# Mutating a nanobody against an Actinomadura DUF6189 protein

The target is a DUF6189 family protein from Actinomadura, possibly a single domain of it.

Target sequence: MRVEHRELARAIRCLPERFTDRLPDRALQRISIAASGGQWQQVLDDLIGSLHAHNQPVTAEERDQLRAALEALSLPTGPLHDLDMRH

Starting nanobody, numbered sequentially along the chain: QVQLVESGGGVVQAGGSLRLSCAASGSFSRIFFMAWYRQAPGNVRRLVAAILVPFNEINYEDSVRGRFTISRDNAENTVSLQMNSLKPEDTAIYYCNVLGKDARTGRKEESWGQGTQVTVSS

Backbone model:
């Protein structure tokens, strides 16, 4: 993980846990495997893609956290454009 | 280029208080991390307090928990450190640090202040 600060890296590593109730077990297993391998781009891609594929809307705060994780890892934020929003 | 300006350092007796402030003179489109570090003579720079802005999380070094409070003024992109019950071992140069996305370039940028001296006498 290419993040300048240990504290920020920890917060990014914990981010998928906030969405566990919204995803099927198969998606959670894929994300867990990628996280165990340190593949954080794959973790975020699978998380966002699964939220989209299963029509799971996110709050503005959640979208901002996903965006911050992508930006802190210097990854594109395009996948967020497809997510539905809720209040 | 974002510049950070620290203020509020000085000399104070043990048990006293100081408030440090750090203001950004440039533009971040997003801020990820705002922090205070300190460096005592002969030691490495160490984290004192941090705000993980997108996560609404605050972290403190154990030795300052309960005595120091980090805060952010959202309107002015100013981070402050309220230091109460100061001890001689708090003597150090205190540095402001911000990590964010530069509004002009869109790239991740880390900035540091010049440092402000805090001296706590017995």

All structures and effects on binding described here were predicted by computation, and none was measured.

## 1. L52A

L52A was predicted to bind far worse than the starting design, which remained the incumbent. In the binder's CDR2, L52 had packed against target E7, whereas the alanine variant could not be placed on the target with confidence. A lone methyl group was probably too small to maintain that packing.

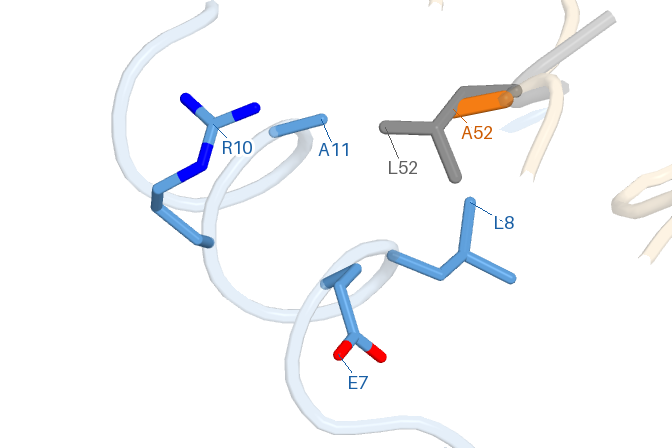
L52A overlaid on the earlier pose near target E7, L8, R10 and A11, with the old side chain gray, the new one orange and target residues blue. These views use one predicted model apiece and draw its polar contacts as dashes; only those that persist from model to model count as bonds in the text.

## 2. F55Y+N97Y

F55Y+N97Y brought a large predicted loss and was dropped. Binder F55, in CDR2, had rested against target L8, A11 and Q65, while N97 in CDR3 had hydrogen-bonded to target H5. The pair added a hydroxyl to a largely nonpolar contact and replaced a compact amide with a bulky ring. No reliable pose emerged, and either change could have been responsible.

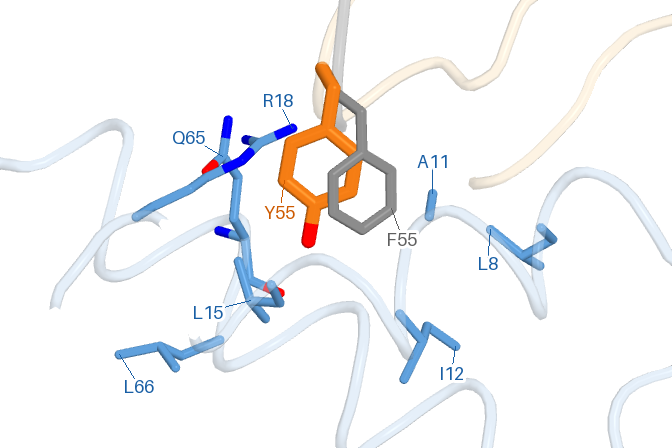
F55Y overlaid on the earlier pose, with target L8, A11, I12, L15 and Q65.

## 3. F33Y+F55L

The combination F33Y+F55L was predicted to be severely damaging and was set aside. The binder's CDR1 residue F33 had packed against target H5, and tyrosine made that ring more polar. Leucine kept position 55 hydrophobic but gave up the flat face presented to target L8 and A11. The modelled complex was too uncertain to separate these effects.

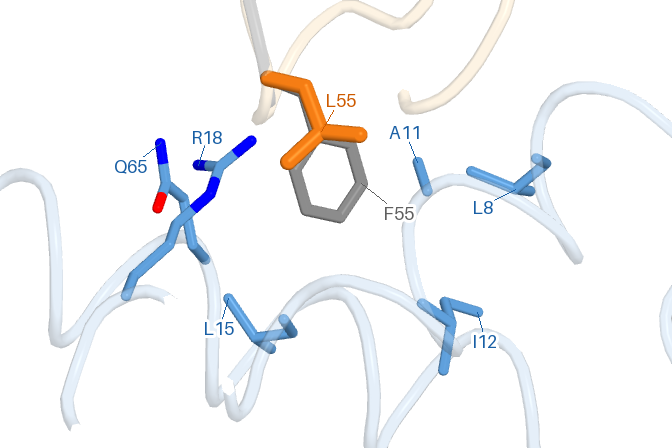
F55L superposed on the earlier pose beside target L8, A11, I12, L15 and Q65.

## 4. K101Y+K108T

K101Y+K108T was predicted to diminish binding sharply, so the incumbent stood. Both lysines belonged to the binder's CDR3. K101 had formed a salt bridge with target E71. K108 had formed one with target E4, packed against E4 and A72, and hydrogen-bonded to the backbone of R2 and A72. With no dependable pose, it was unclear whether lost charge or the shapes of the replacements mattered more.

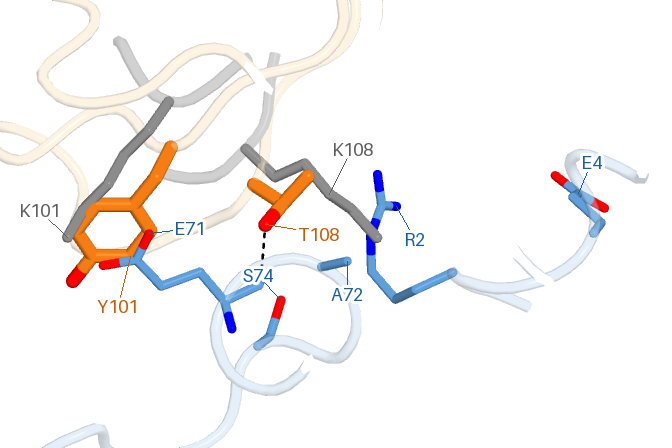
K108T and K101Y with target R2, E4, E71, A72 and S74.

## 5. F33L+K108N

F33L+K108N was predicted to be tolerated, but offered no advantage and was not kept. Binder L33 still packed against target H5. N108 gave up the lysine's contacts with target E4 and R2, and instead hydrogen-bonded to the backbone of E71 and A72. Elsewhere, binder R30 gained a salt bridge to target D64 and binder N59 a hydrogen bond to E7, while binder N97 lost its bond to H5.

These exchanges may have balanced out. In this pairing at least, neither an aromatic ring at 33 nor a positive charge at 108 was essential.

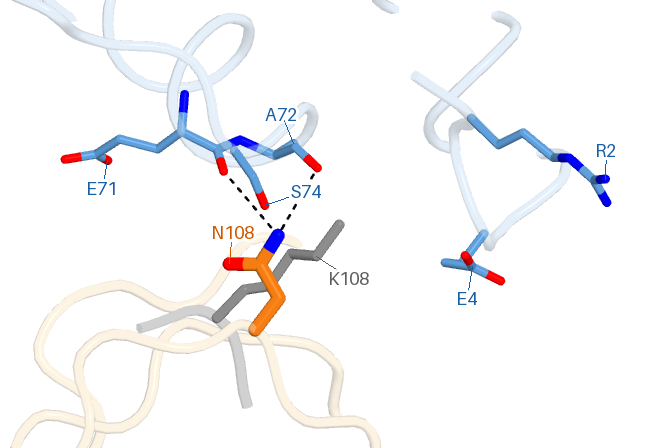
K108N beside target R2, E4, E71, A72 and S74.

## 6. F55Y

On its own, F55Y was predicted to bind much worse and was rejected. The phenylalanine's packing against target L8, A11 and Q65 gave way to an uncertain pose. This showed that F55Y alone could produce a loss like that of round 2, leaving the effect of N97Y unknown. The hydroxyl may have crowded the site or been buried without a good partner.

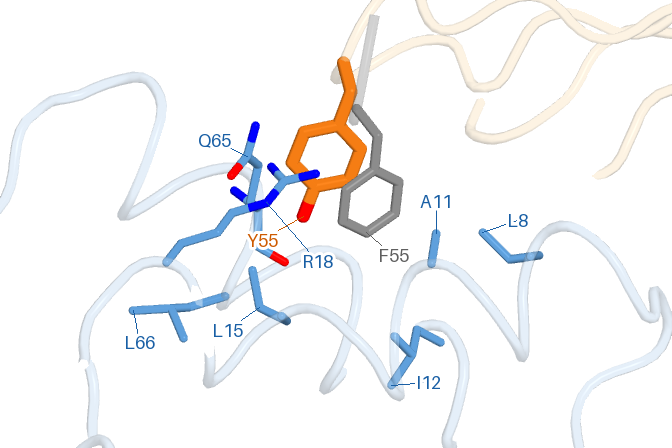
F55Y laid onto the earlier pose among target L8, A11, I12, L15, Q65 and L66.

## 7. E57D

A steep predicted loss followed E57D, and the glutamate stayed. Binder E57, in CDR2, had made a salt bridge with target R10. Aspartate retained the charge on a chain shorter by one methylene, yet gave no trustworthy pose. Reduced reach or altered loop geometry might have contributed, but the contacts did not explain so large an effect.

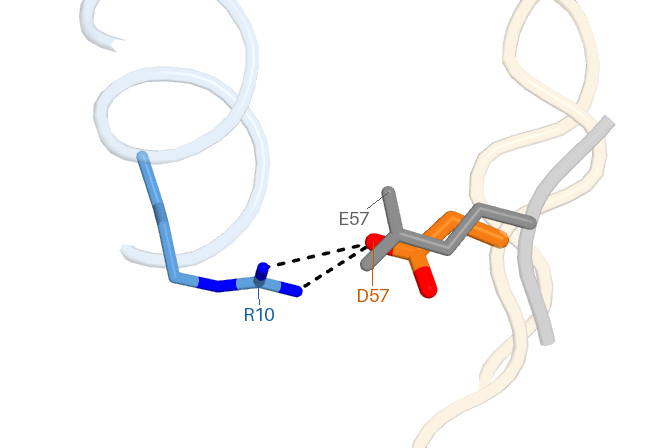
E57D shown with target R10.

## 8. L52F+F55K

L52F+F55K was predicted to be highly damaging and went no further. It enlarged the binder side chain lying against target E7 and put a charge where F55 had met target L8, A11 and Q65. Lysine seemed a poor match for that mostly nonpolar surface, although without a credible pose the loss could not be assigned to either mutation.

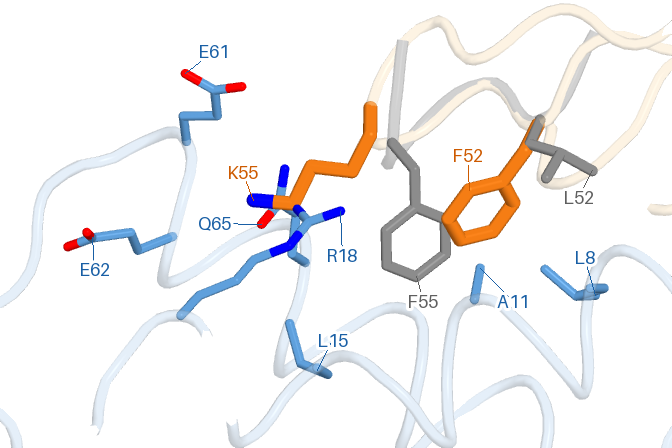
F55K and L52F overlaid on the earlier pose, with target L8, A11, L15, E61, E62 and Q65.

## 9. L52F

L52F alone was predicted to diminish binding greatly and was discarded. Where binder L52 had packed against target E7, the phenylalanine left the complex poorly defined. The mutation could therefore account for round 8 without F55K. Taken with L52A, it suggested a narrow size window, with alanine too small and an aromatic ring too bulky.

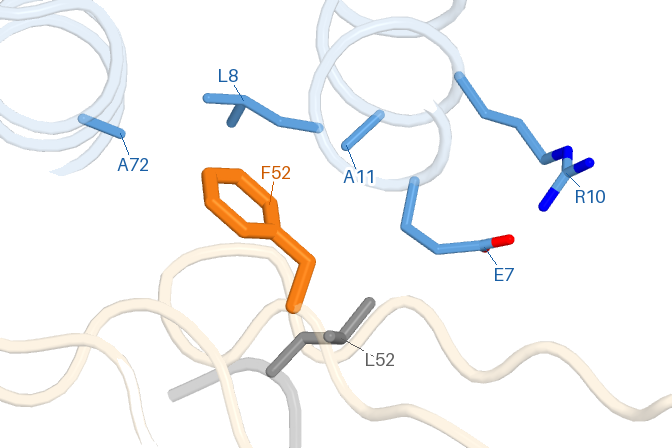
L52F near target E7, L8, R10 and A11.

## 10. E110L

With E110L the nanobody was predicted to bind far worse, leaving the incumbent unchanged. The CDR3 glutamate had hydrogen-bonded to target H5, as had binder N97 and the framework residue Y37. A leucine side chain cannot make that bond, and no convincing pose was found. The histidine appeared to favor a polar partner here.

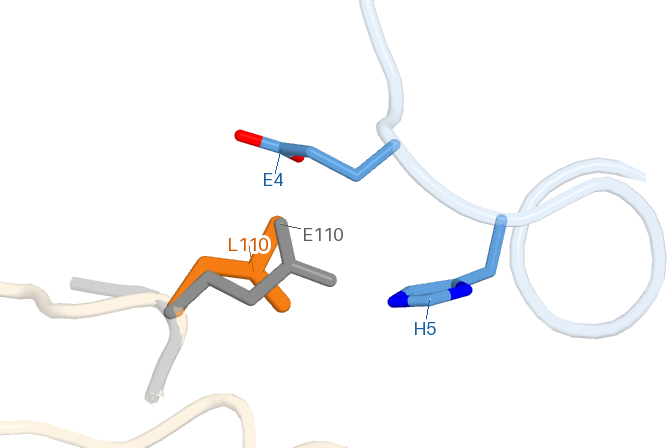
E110L superposed on the earlier pose next to target E4 and H5.

## 11. F32I

F32I produced a large predicted loss and was not retained. Binder F32, in CDR1, had lain against target A68 and E71 on a helix, and the variant's placement was unreliable. Isoleucine is also hydrophobic, so shape was the likelier issue: a short, branched side chain may not cover the helix as a broad ring does.

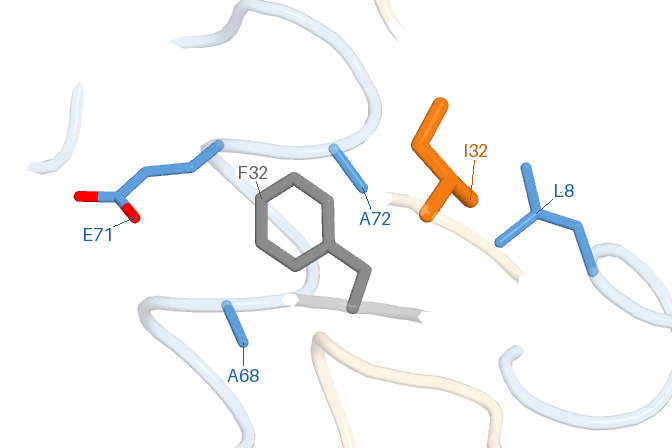
F32I with target L8, A68, E71 and A72.

## 12. L52V+E57Q

L52V+E57Q was predicted to bind better and became the incumbent. Binder V52 kept the contact with target E7 and also packed against L8. Q57 lost the salt bridge to target R10 and only grazed A11, while binder R30 acquired a salt bridge to target D64. The smaller valine may have let CDR2 settle closer to the helix, though this round could not apportion the gain.

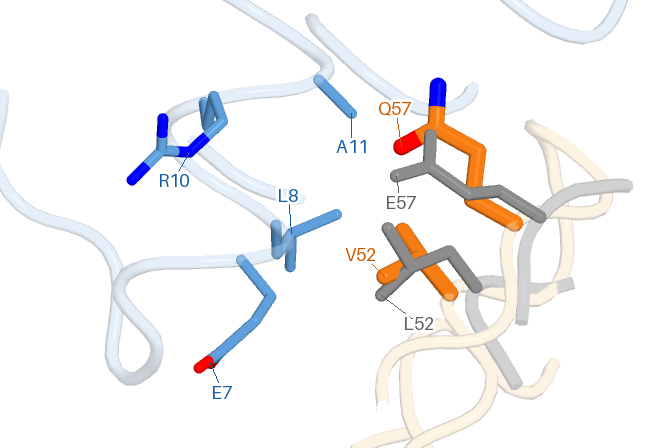
L52V and E57Q alongside target E7, L8, R10 and A11.

## 13. Q57E

Q57E was predicted to boost binding further and was carried forward. The restored binder glutamate did not recover its bridge to target R10, and merely brushed A11 and R18. Binder F32 added packing against target A72. A negative charge near target arginines may have helped, but these slight contacts did not establish why.

The incumbent now differed from the start by L52V alone, which showed that valine was predicted to be advantageous in its own right.

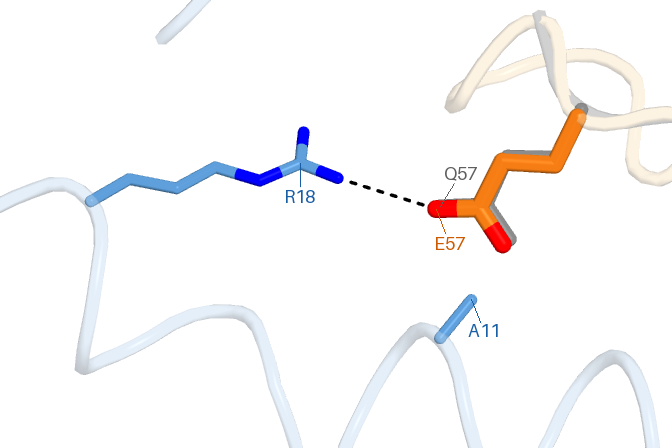
Q57E near target A11 and R18.

## 14. P54H

P54H was predicted to bind much worse, and the incumbent held. Binder P54, in CDR2, had packed against target A68, while the histidine variant lacked a well-defined pose. The mutation added bulk and removed proline's restraint on the backbone, but the contacts offered no clear cause for the loss.

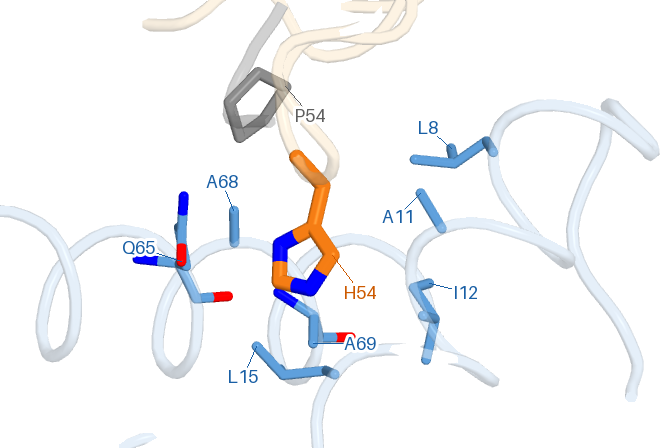
P54H laid onto the earlier pose, with target L8, A11, I12, Q65, A68 and A69.

## 15. K101L

K101L gave a predicted gain and joined L52V in the incumbent. Binder position 101 traded its salt bridge with target E71 for packing against the same residue. Binder R30 also began to pack on E71, while still supplying a salt bridge to it. An exposed ion pair often contributes little because water competes for both charges, so covering the glutamate's aliphatic stem may have been worth more.

The result also suggested that the loss in round 4 was not simply due to removing the charge at 101.

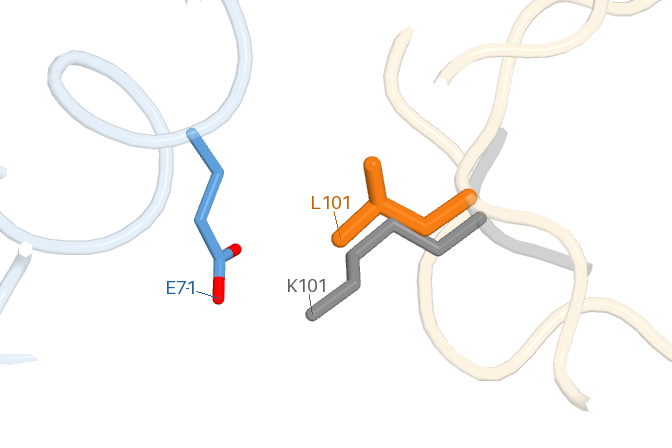
K101L beside target E71.

## 16. P54H

Applied to the incumbent carrying L101, P54H was predicted to leave binding about the same and was not adopted. Binder H54 preserved the packing on target A68 and the backbone hydrogen bond to Q65, and added packing and a hydrogen bond with D64. Binder N56 gained a hydrogen bond to target E61. Other packing was reshuffled: binder R30 moved from target A68 to R67, F55 moved from I12 to L8, and F32 lost L8.

The new polar contacts may have merely offset disturbed packing. The contacts did not explain the contrast with round 14, whose background differed only at 101, so the effect of histidine here remained doubtful.

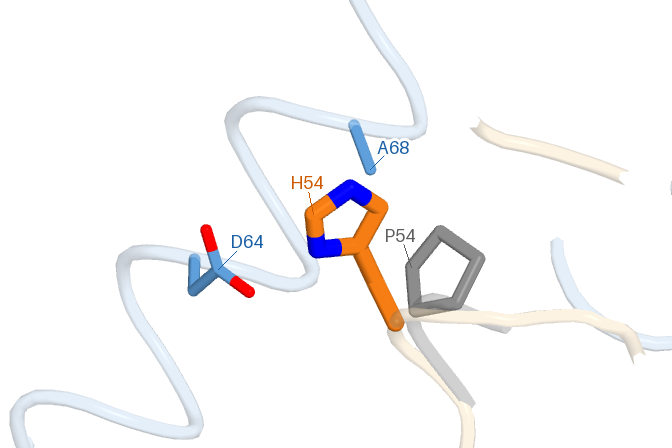
P54H with target D64 and A68.

## 17. F32M+K108R

F32M+K108R was predicted to be strongly damaging and was rejected. Binder M32 still packed against target A68, E71 and A72, but no longer reached L8. R108 kept the packing and backbone hydrogen bond at target A72, yet lost the salt bridge to E4. Binder R30 lost its bridge to target D64 and its packing on A68, and binder Y37 lost its hydrogen bond to H5. New packing of binder R30 on target R67 and binder E110 on H5 apparently did not compensate.

Neither mutation was isolated. Since round 5 had tolerated losing the E4 bridge, that loss alone seemed an unlikely explanation.

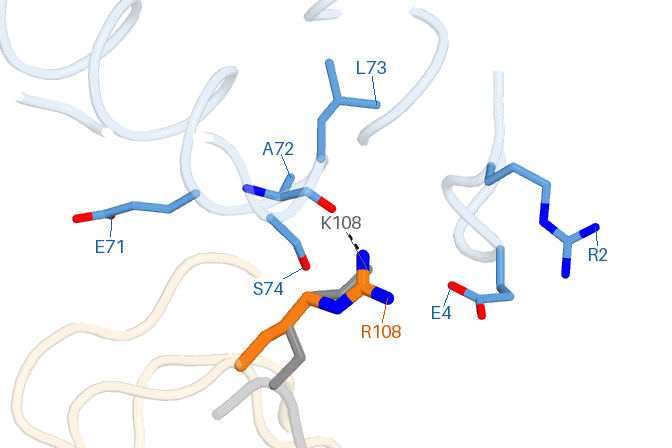
K108R among target R2, E4, E71, A72, L73 and S74.

## 18. N97S+E110R

N97S+E110R led to a large predicted loss and was dropped. Both CDR3 residues had hydrogen-bonded to target H5, and the variant yielded no reliable pose. Serine shortened one partner, while arginine reversed the other's charge and could no longer accept a side-chain hydrogen bond. Round 10 made position 110 a plausible cause, but N97S may also have contributed.

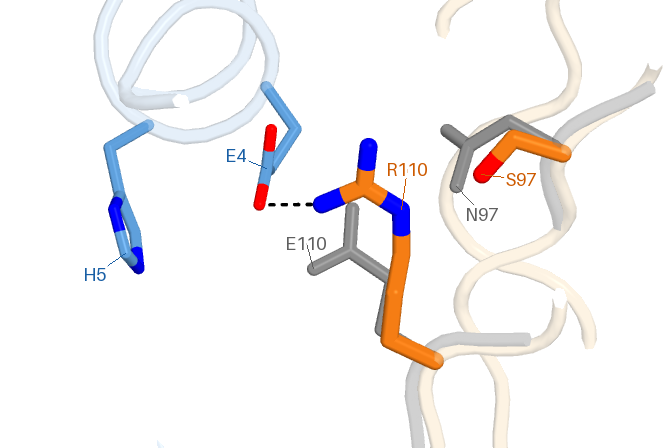
E110R and N97S next to target E4 and H5.

## The resulting design

The best design was the incumbent from round 15, carrying L52V+K101L. It had a confidently modelled interface and was predicted to bind far better than the start.

Final sequence: QVQLVESGGGVVQAGGSLRLSCAASGSFSRIFFMAWYRQAPGNVRRLVAAIVVPFNEINYEDSVRGRFTISRDNAENTVSLQMNSLKPEDTAIYYCNVLGLDARTGRKEESWGQGTQVTVSS

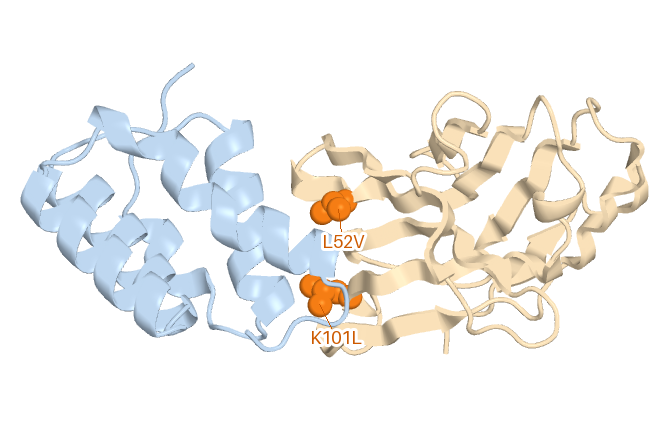
The whole final complex, with the target pale blue, the binder pale orange and side chains that differ from the start as orange spheres.

## What this target wants from a binder

The predictions favored closely fitted hydrophobic side chains on the target's helices. Binder F55 covered target A11, I12, L15 and Q65, and binder F32 spanned L8, A68, E71 and A72. Every variant that replaced either phenylalanine was predicted to bind far worse, although only F55Y and F32I were tested alone. Against target E7 and L8, binder position 52 favored valine over leucine, with alanine and phenylalanine best avoided.

Around target H5, the models favored keeping the binder's polar partners Y37, N97 and especially E110, with F33 and L99 packing alongside. At target E71 they preferred leucine to lysine at binder position 101, while binder R30 provided salt bridges to E71 and D64.

Binder position 57 did best as glutamate, despite making little direct contact in the end, and aspartate was disfavored. Histidine offered no predicted advantage over P54. Binder K108 engaged target E4 and A72, and asparagine was tolerated there when paired with F33L. Overall, the predictions favored small improvements in aliphatic fit that left the rings at 32 and 55 and the hydrogen bonds to target H5 in place.